Minibinder design against a HicB-like antitoxin

Target, the HicB-like antitoxin of an Actinomycetes HicAB toxin-antitoxin system (possibly a single domain): MRTYVAIAERSGDWWAISVPELPGVFTQAKTLERGEAMAREAIALMVDVPAHMVEVKLETEVPAAAHELDDLRLARRRRAEASEREAVNLVKAAQRLTSVMSVRDAGKVLGVSYQRVSQLSRTRLPAVGEKSARRRTTT

Starting design, a 72-residue minibinder: MLKEIIIKALGITEEEFDEAIDALITIAQTFGIPVKDEEDVIDYGLSSEEDEGLKNLIKQIAVNVKSIKEDE

A model of the two together, with the target as the first chain:
Amino acid sequence: MRTYVAIAERSGDWWAISVPELPGVFTQAKTLERGEAMAREAIALMVDVPAHMVEVKLETEVPAAAHELDDLRLARRRRAEASEREAVNLVKAAQRLTSVMSVRDAGKVLGVSYQRVSQLSRTRLPAVGEKSARRRTTT
Amino acid sequence: MLKEIIIKALGITEEEFDEAIDALITIAQTFGIPVKDEEDVIDYGLSSEEDEGLKNLIKQIAVNVKSIKEDE
């Protein structure tokens, strides 16, 4: 089983599809669902394997909205990174505060319930330099 | 004529062949490939391997005939 990237570009009312690894493979579809199915079939036919042996990663391009989509992708990535930083900093703050005050007072300082402070104070942070957070790459 | 050979081999109509060729021209141009007509599509399809080029062209036409019909 092998994964191929197919590029679906919006063109008028339909999607034009190419497979960069297989330069002679072109097809089209009205929907992305059908586009993935047609790409899978075209790839399977070209490389002479059953269709179920082909996986397709469909990447989309919409030229009319390219700037808006790029800005959205960047904003989403920045928000995800900021959210991760916030979560880590909240744990650190809860741990520091509970070392010098009650969980109830720490909750008022942090704007969360004292039950949440108790959970946060028990949370283990990864070692410095260790990265295991799941991250989605958008293009 | 290569067109007639492909039409007979695939069991399609001339209209279906012409529609598939027009789709391939449009798709290739969308991705920046300089094809303008049926002859260019055929030449592009045959440029890979001599013996396999015709088989690949026939496969691409068949796929696009199916795609056009399923989107209608």

The binder's helix 2 lies on the target's strands around Ala16 and Phe26, while its helix 4 follows the target helix spanning Arg34 to Met46. All structures and binding changes here come from computation, not measurement. Each mutant is made from the working design, the best so far, and compared with it.

Mutant 1. L24E changes a helix 2 leucine that grazes target Phe26, and E70K a helix 4 glutamate salt-bridged to target Arg34. Together they produce a predicted loss in binding and are dropped. No reliable pose emerges. Charge beside an aromatic ring, or lysine facing arginine, could be responsible.

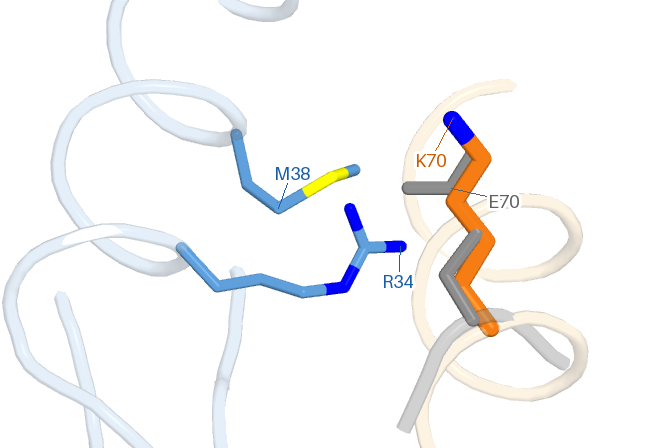
E70K beside target Arg34 and Met38, with the old side chain gray, the new one orange and target residues blue. The close-ups each come from a single predicted structure, whose polar contacts are dashed; the description keeps to bonds found in a majority of the models.

Mutant 2. I33L alters a loop residue resting on target Phe26, and E70Q neutralizes the partner of target Arg34. With both, the binder is expected to bind about as tightly, so neither is kept. The pose is uncertain, but the salt bridge may be dispensable.

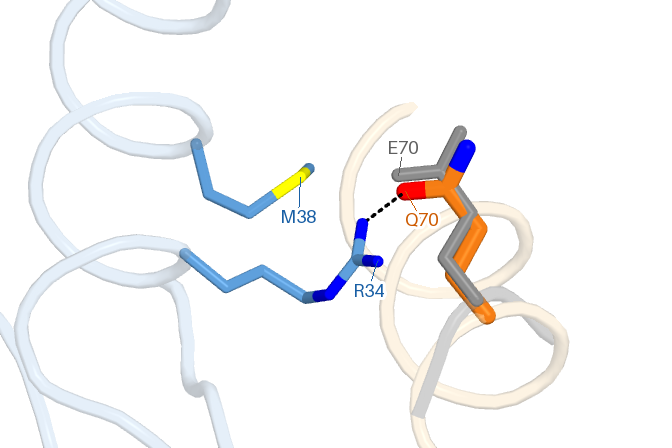
E70Q with target Arg34 and Met38.

Mutant 3. G45Q adds a side chain in helix 3, where glycine makes no lasting target contact. The modelled variant is seemingly a stronger binder and becomes the working design. Gln45 hydrogen-bonds to the backbone of target Gly24. Binder Leu24, Ala28 and Tyr44 settle against target Phe26 as binder Phe31 leaves it. Glutamine probably anchors helix 3, and also suits a helix better than glycine.

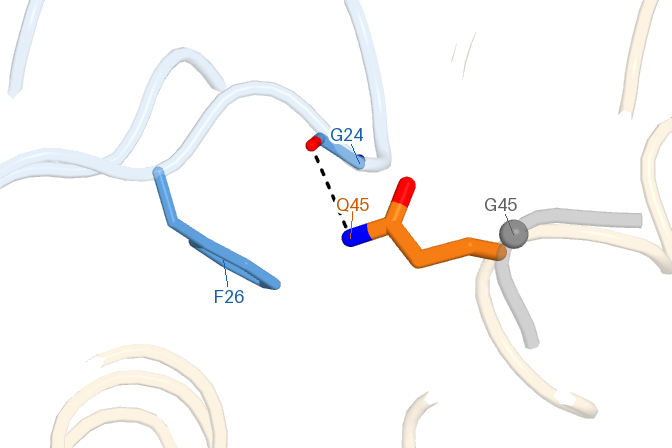
G45Q with target Gly24 and Phe26.

Mutant 4. Y44Q removes a helix 3 ring from target Phe26. Q60K replaces a helix 4 glutamine that touches target Gly24 and Val25 and hydrogen-bonds to the Phe26 backbone. When they are introduced, predicted binding is weakened, and both are discarded. Gln44 loses steady contact, Lys60 reaches target Met46 but lacks the backbone bond, and binder Gln45 loses its bond too. Lost ring packing and lost hydrogen bonds may both matter.

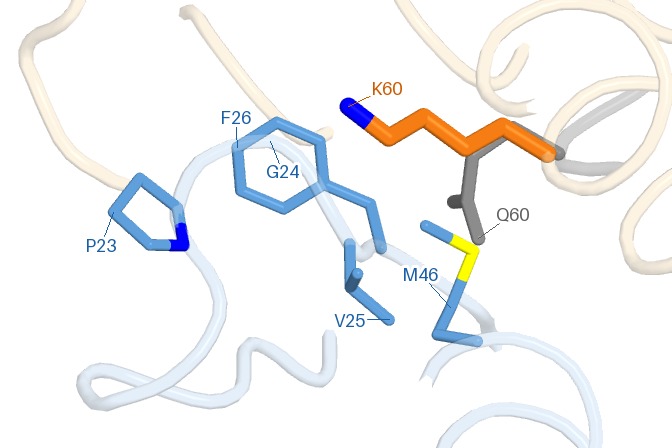
Q60K with target Gly24, Val25, Phe26 and Met46.

Mutant 5. F31L changes the helix 2 ring lying across target Ile7, Glu9, Ala16, Ile17 and Ser18, and N56I a helix 4 residue touching target Met46. The pair produces a large predicted loss in binding and is dropped. The model finds no dependable pose. Leucine may cover the strands poorly, though N56I could share the blame.

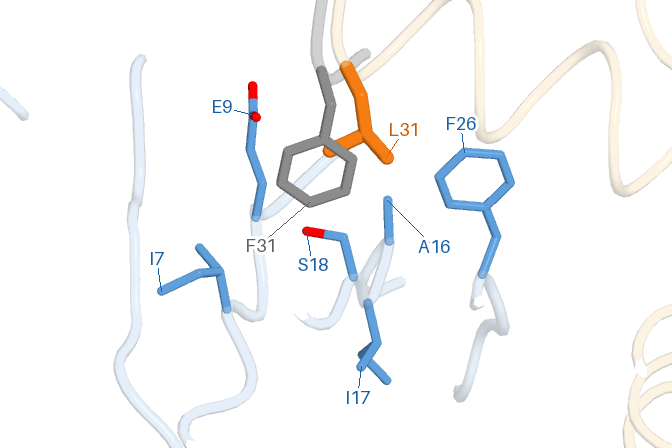
F31L with target Ile7, Glu9 and Ala16 to Ser18.

Mutant 6. F31Q puts a polar amide on that same strand patch, while Y44F removes the hydroxyl from the tyrosine against target Phe26. The binder is expected to bind far less tightly, and neither edit stays. Its placement is uncertain, but glutamine is plausibly a poor substitute for a broad, nonpolar ring.

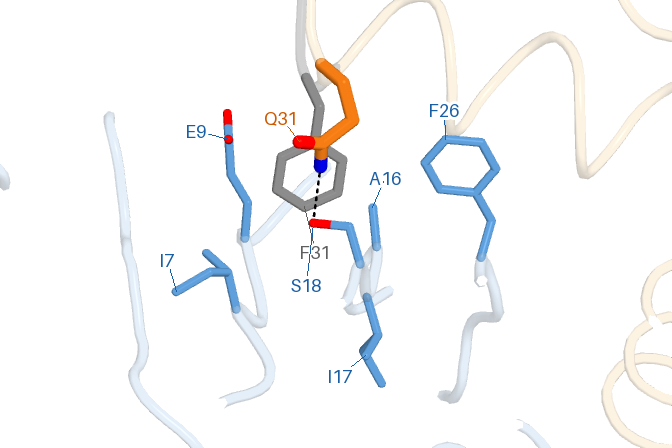
F31Q with target Ile7, Glu9 and Ala16 to Ser18.

Mutant 7. L24V shortens the leucine now resting on target Phe26. The modelled variant is seemingly a weaker binder, so leucine remains. Val24 only brushes the ring, suggesting that this position needs leucine's reach.

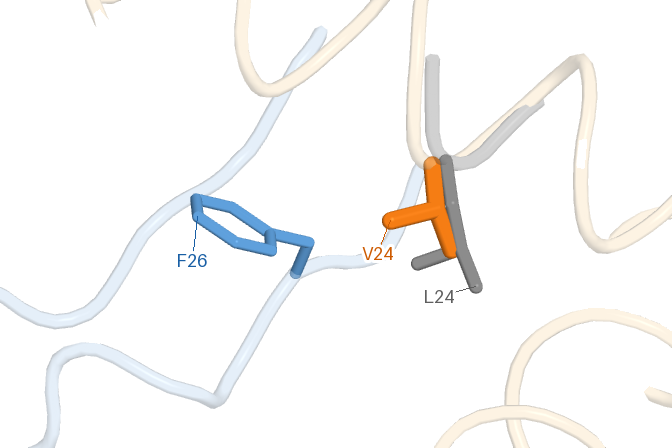
L24V with target Phe26.

Mutant 8. I27M changes a helix 2 residue nestled among target Trp14, Ala16 and Phe26 to Gln28, and Q45H replaces the hydrogen-bond donor to target Gly24. When both are introduced, predicted binding is weakened, and they are set aside. With no trustworthy pose, contacts cannot explain the loss.

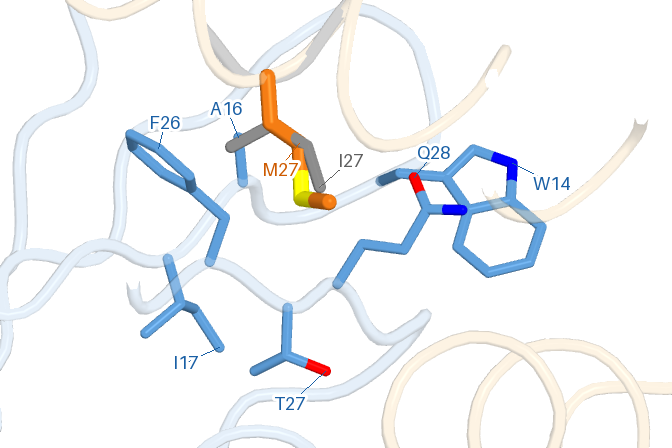
I27M with target Trp14, Ala16 and Phe26 to Gln28.

Mutant 9. E70A trims away the glutamate paired with target Arg34. It produces no net change in predicted binding and is not adopted. Ala70 hardly reaches the arginine, but binder Asp71 takes over the salt bridge, which may compensate.

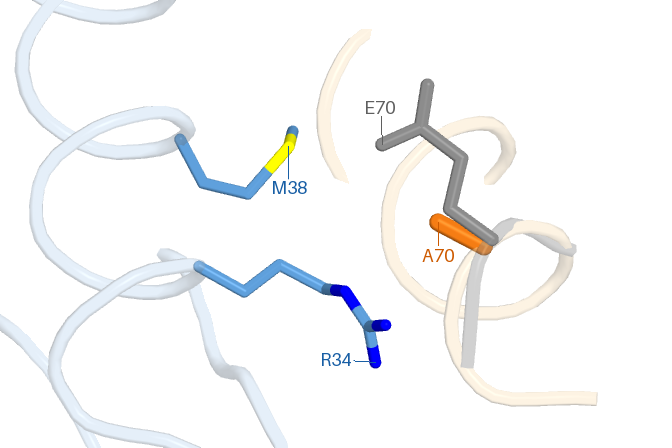
E70A with target Arg34 and Met38.

Mutant 10. S48A changes a helix 3 serine without steady target contact, and V63I enlarges a helix 4 valine touching target Ala42. The binder is expected to bind more tightly, and both edits carry forward. Ile63 spreads across target Met38, Glu41 and Ala42, while Ala48 skims target Pro23 and Gly24. Binder Lys59 pairs with target Asp48, and binder Asp71 engages target Trp14 and Arg34. Fuller packing against the target helix is a plausible cause, though neither edit is tested alone.

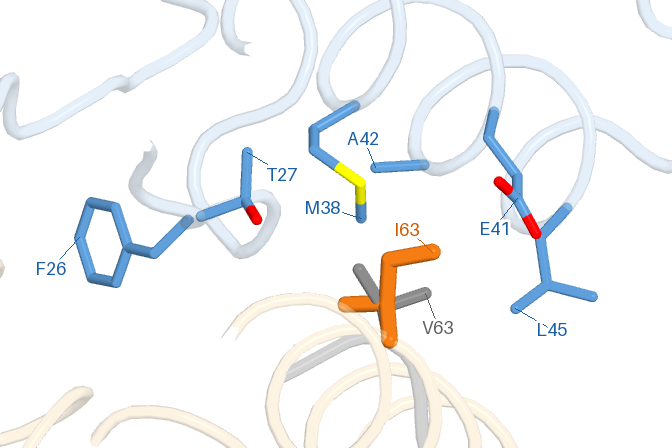
V63I with target Met38, Glu41, Ala42 and Leu45.

Mutant 11. F31M puts a flexible chain on the strand patch around target Ala16. Y44F alters the tyrosine that touches target Phe26 and now hydrogen-bonds to the target's Pro23 backbone. The modelled variant is seemingly a much weaker binder and is dropped. No pose is convincing. Position 31 may need its ring, but phenylalanine at 44 also cannot make that hydrogen bond.

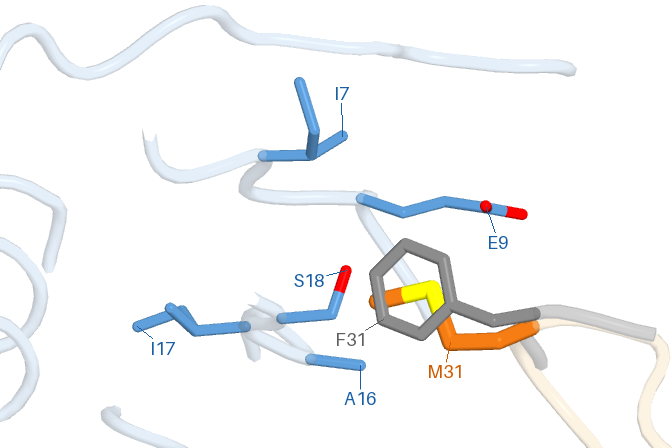
F31M with target Ile7, Glu9 and Ala16 to Ser18.

Mutant 12. S67A removes a helix 4 hydroxyl from a residue that hydrogen-bonds to the target's Gln28 backbone and touches its Met38. When it is introduced, predicted binding is improved, and it joins the working design. Ala67 keeps the Met38 contact, although the hydrogen bond and the salt bridge of binder Asp71 disappear. Alanine's helix preference and easier burial probably outweigh those losses.

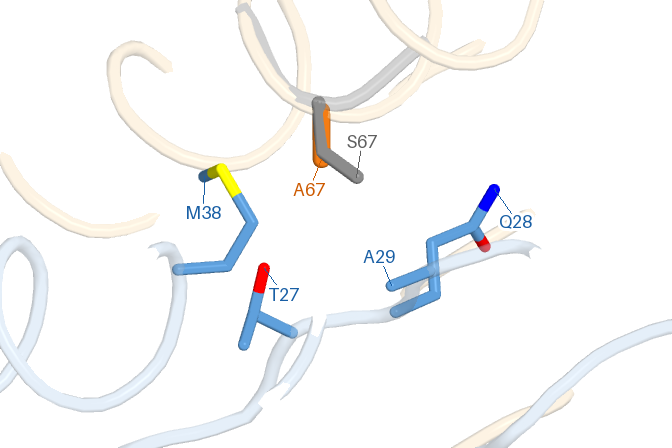
S67A with target Gln28 and Met38.

Mutant 13. I27V shrinks the residue against target Ala16 and Phe26 to Gln28. D71E lengthens a helix 4 residue that touches target Ala29 and Lys30 and bonds to the latter's backbone. They produce a predicted loss in binding and are discarded. Glu71 preserves those contacts, whereas Val27 gains target Trp14 but loses Thr27 and Gln28, so valine may underfill the site.

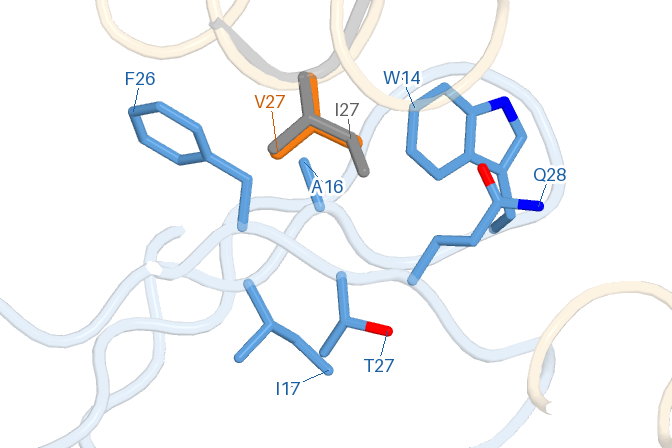
I27V with target Trp14, Ala16 and Phe26 to Gln28.

Mutant 14. N64M replaces a helix 4 asparagine hydrogen-bonded to target Thr27 and the Phe26 backbone. E70A removes a glutamate that now only grazes target Arg34 and Met38. The binder is expected to bind more tightly, and both are kept. Met64 lies on target Thr27 and Gln28, which binder Ile27 relinquishes, and the Ala70 backbone hydrogen-bonds to target Arg34. Since E70A alone was neutral earlier, methionine packing may contribute more, although the surrounding design has changed.

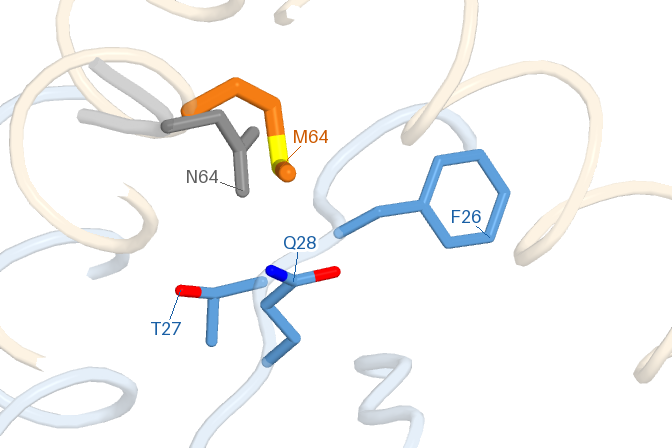
N64M with target Phe26, Thr27 and Gln28.

Mutant 15. T30L changes a helix 2 threonine on target Glu9 and Ala16, and Q60I replaces the glutamine that touches target Phe26 and bonds to its backbone. The modelled variant is seemingly a weaker binder and is not kept. Leu30 shifts to target Ser11 and Ile60 to target Met46. Isoleucine's side chain cannot hydrogen-bond to the strand, which may account for part of the loss.

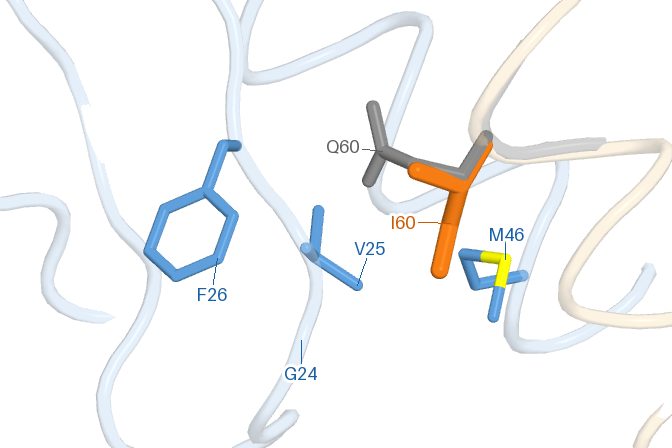
Q60I with target Gly24, Val25, Phe26 and Met46.

Mutant 16. N56L changes the asparagine against target Met46, and Q60V the glutamine bonded to target Phe26. When both are introduced, predicted binding is greatly weakened, and they are dropped. The pose is unresolved, but losing the amide at 60 would fit mutants 4 and 15.

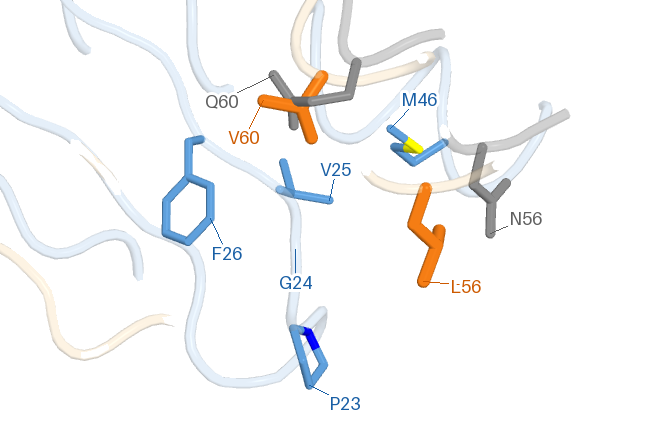
Q60V and N56L, laid onto the working design's pose, with target Pro23 to Phe26 and Met46.

Mutant 17. E49F in helix 3 and G53A in helix 4 change residues with no lasting target contact. They produce a predicted gain in binding and are kept. Phe49 covers target Gly24 and Met46, and binder Ala48 now rests on target Pro23. The ring probably extends the nonpolar interface, while Ala53, still without steady contact, may stabilize its helix.

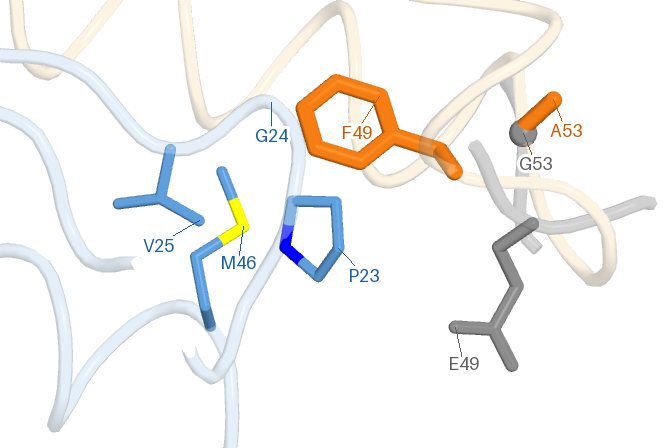
E49F and G53A with target Pro23, Gly24, Val25 and Met46.

Mutant 17 is the best design overall, carrying G45Q, S48A, E49F, G53A, V63I, N64M, S67A and E70A. Its modelled interface is confident, and it is predicted to bind far better than the starting design.

Final design: MLKEIIIKALGITEEEFDEAIDALITIAQTFGIPVKDEEDVIDYQLSAFEDEALKNLIKQIAIMVKAIKADE

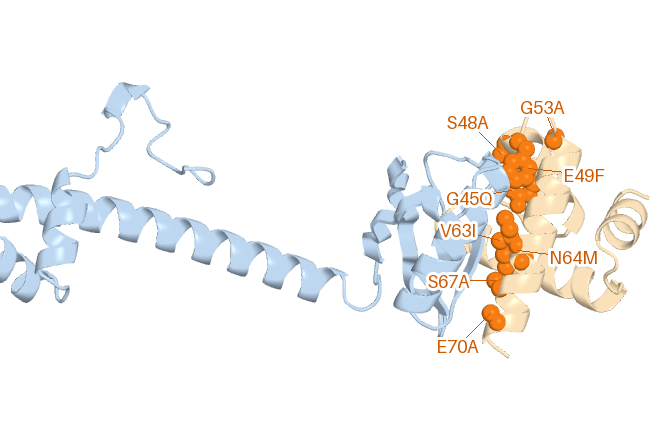
The final complex, with the target pale blue, the binder pale orange and side chains that differ from the start as orange spheres.

The predictions favor broad nonpolar coverage of this target. On its strands, that means binder Phe31 over the Ala16 patch, binder Leu24, Ile27 and Tyr44 around its Phe26, and binder Met64 on its Thr27 and Gln28. Along its helix and the nearby loop, they favor binder Ile63 and Phe49, with small alanines at 48 and 67.

The favored polar anchors are binder Gln45 and Gln60, which bond to the target backbone at Gly24 and Phe26. In the final model, binder Lys55 and Lys59 also pair with target Asp48, binder Lys66 with target Glu41, and binder Asp71 with target Arg34. Binder position 70 seems not to need a charge.

The predictions discourage shortening binder Leu24 and replacing binder Phe31 or Gln60. They also lean against changing binder Ile27, Tyr44 or Asn56. Apart from Leu24, these warnings rest on paired edits, so each position's share remains uncertain.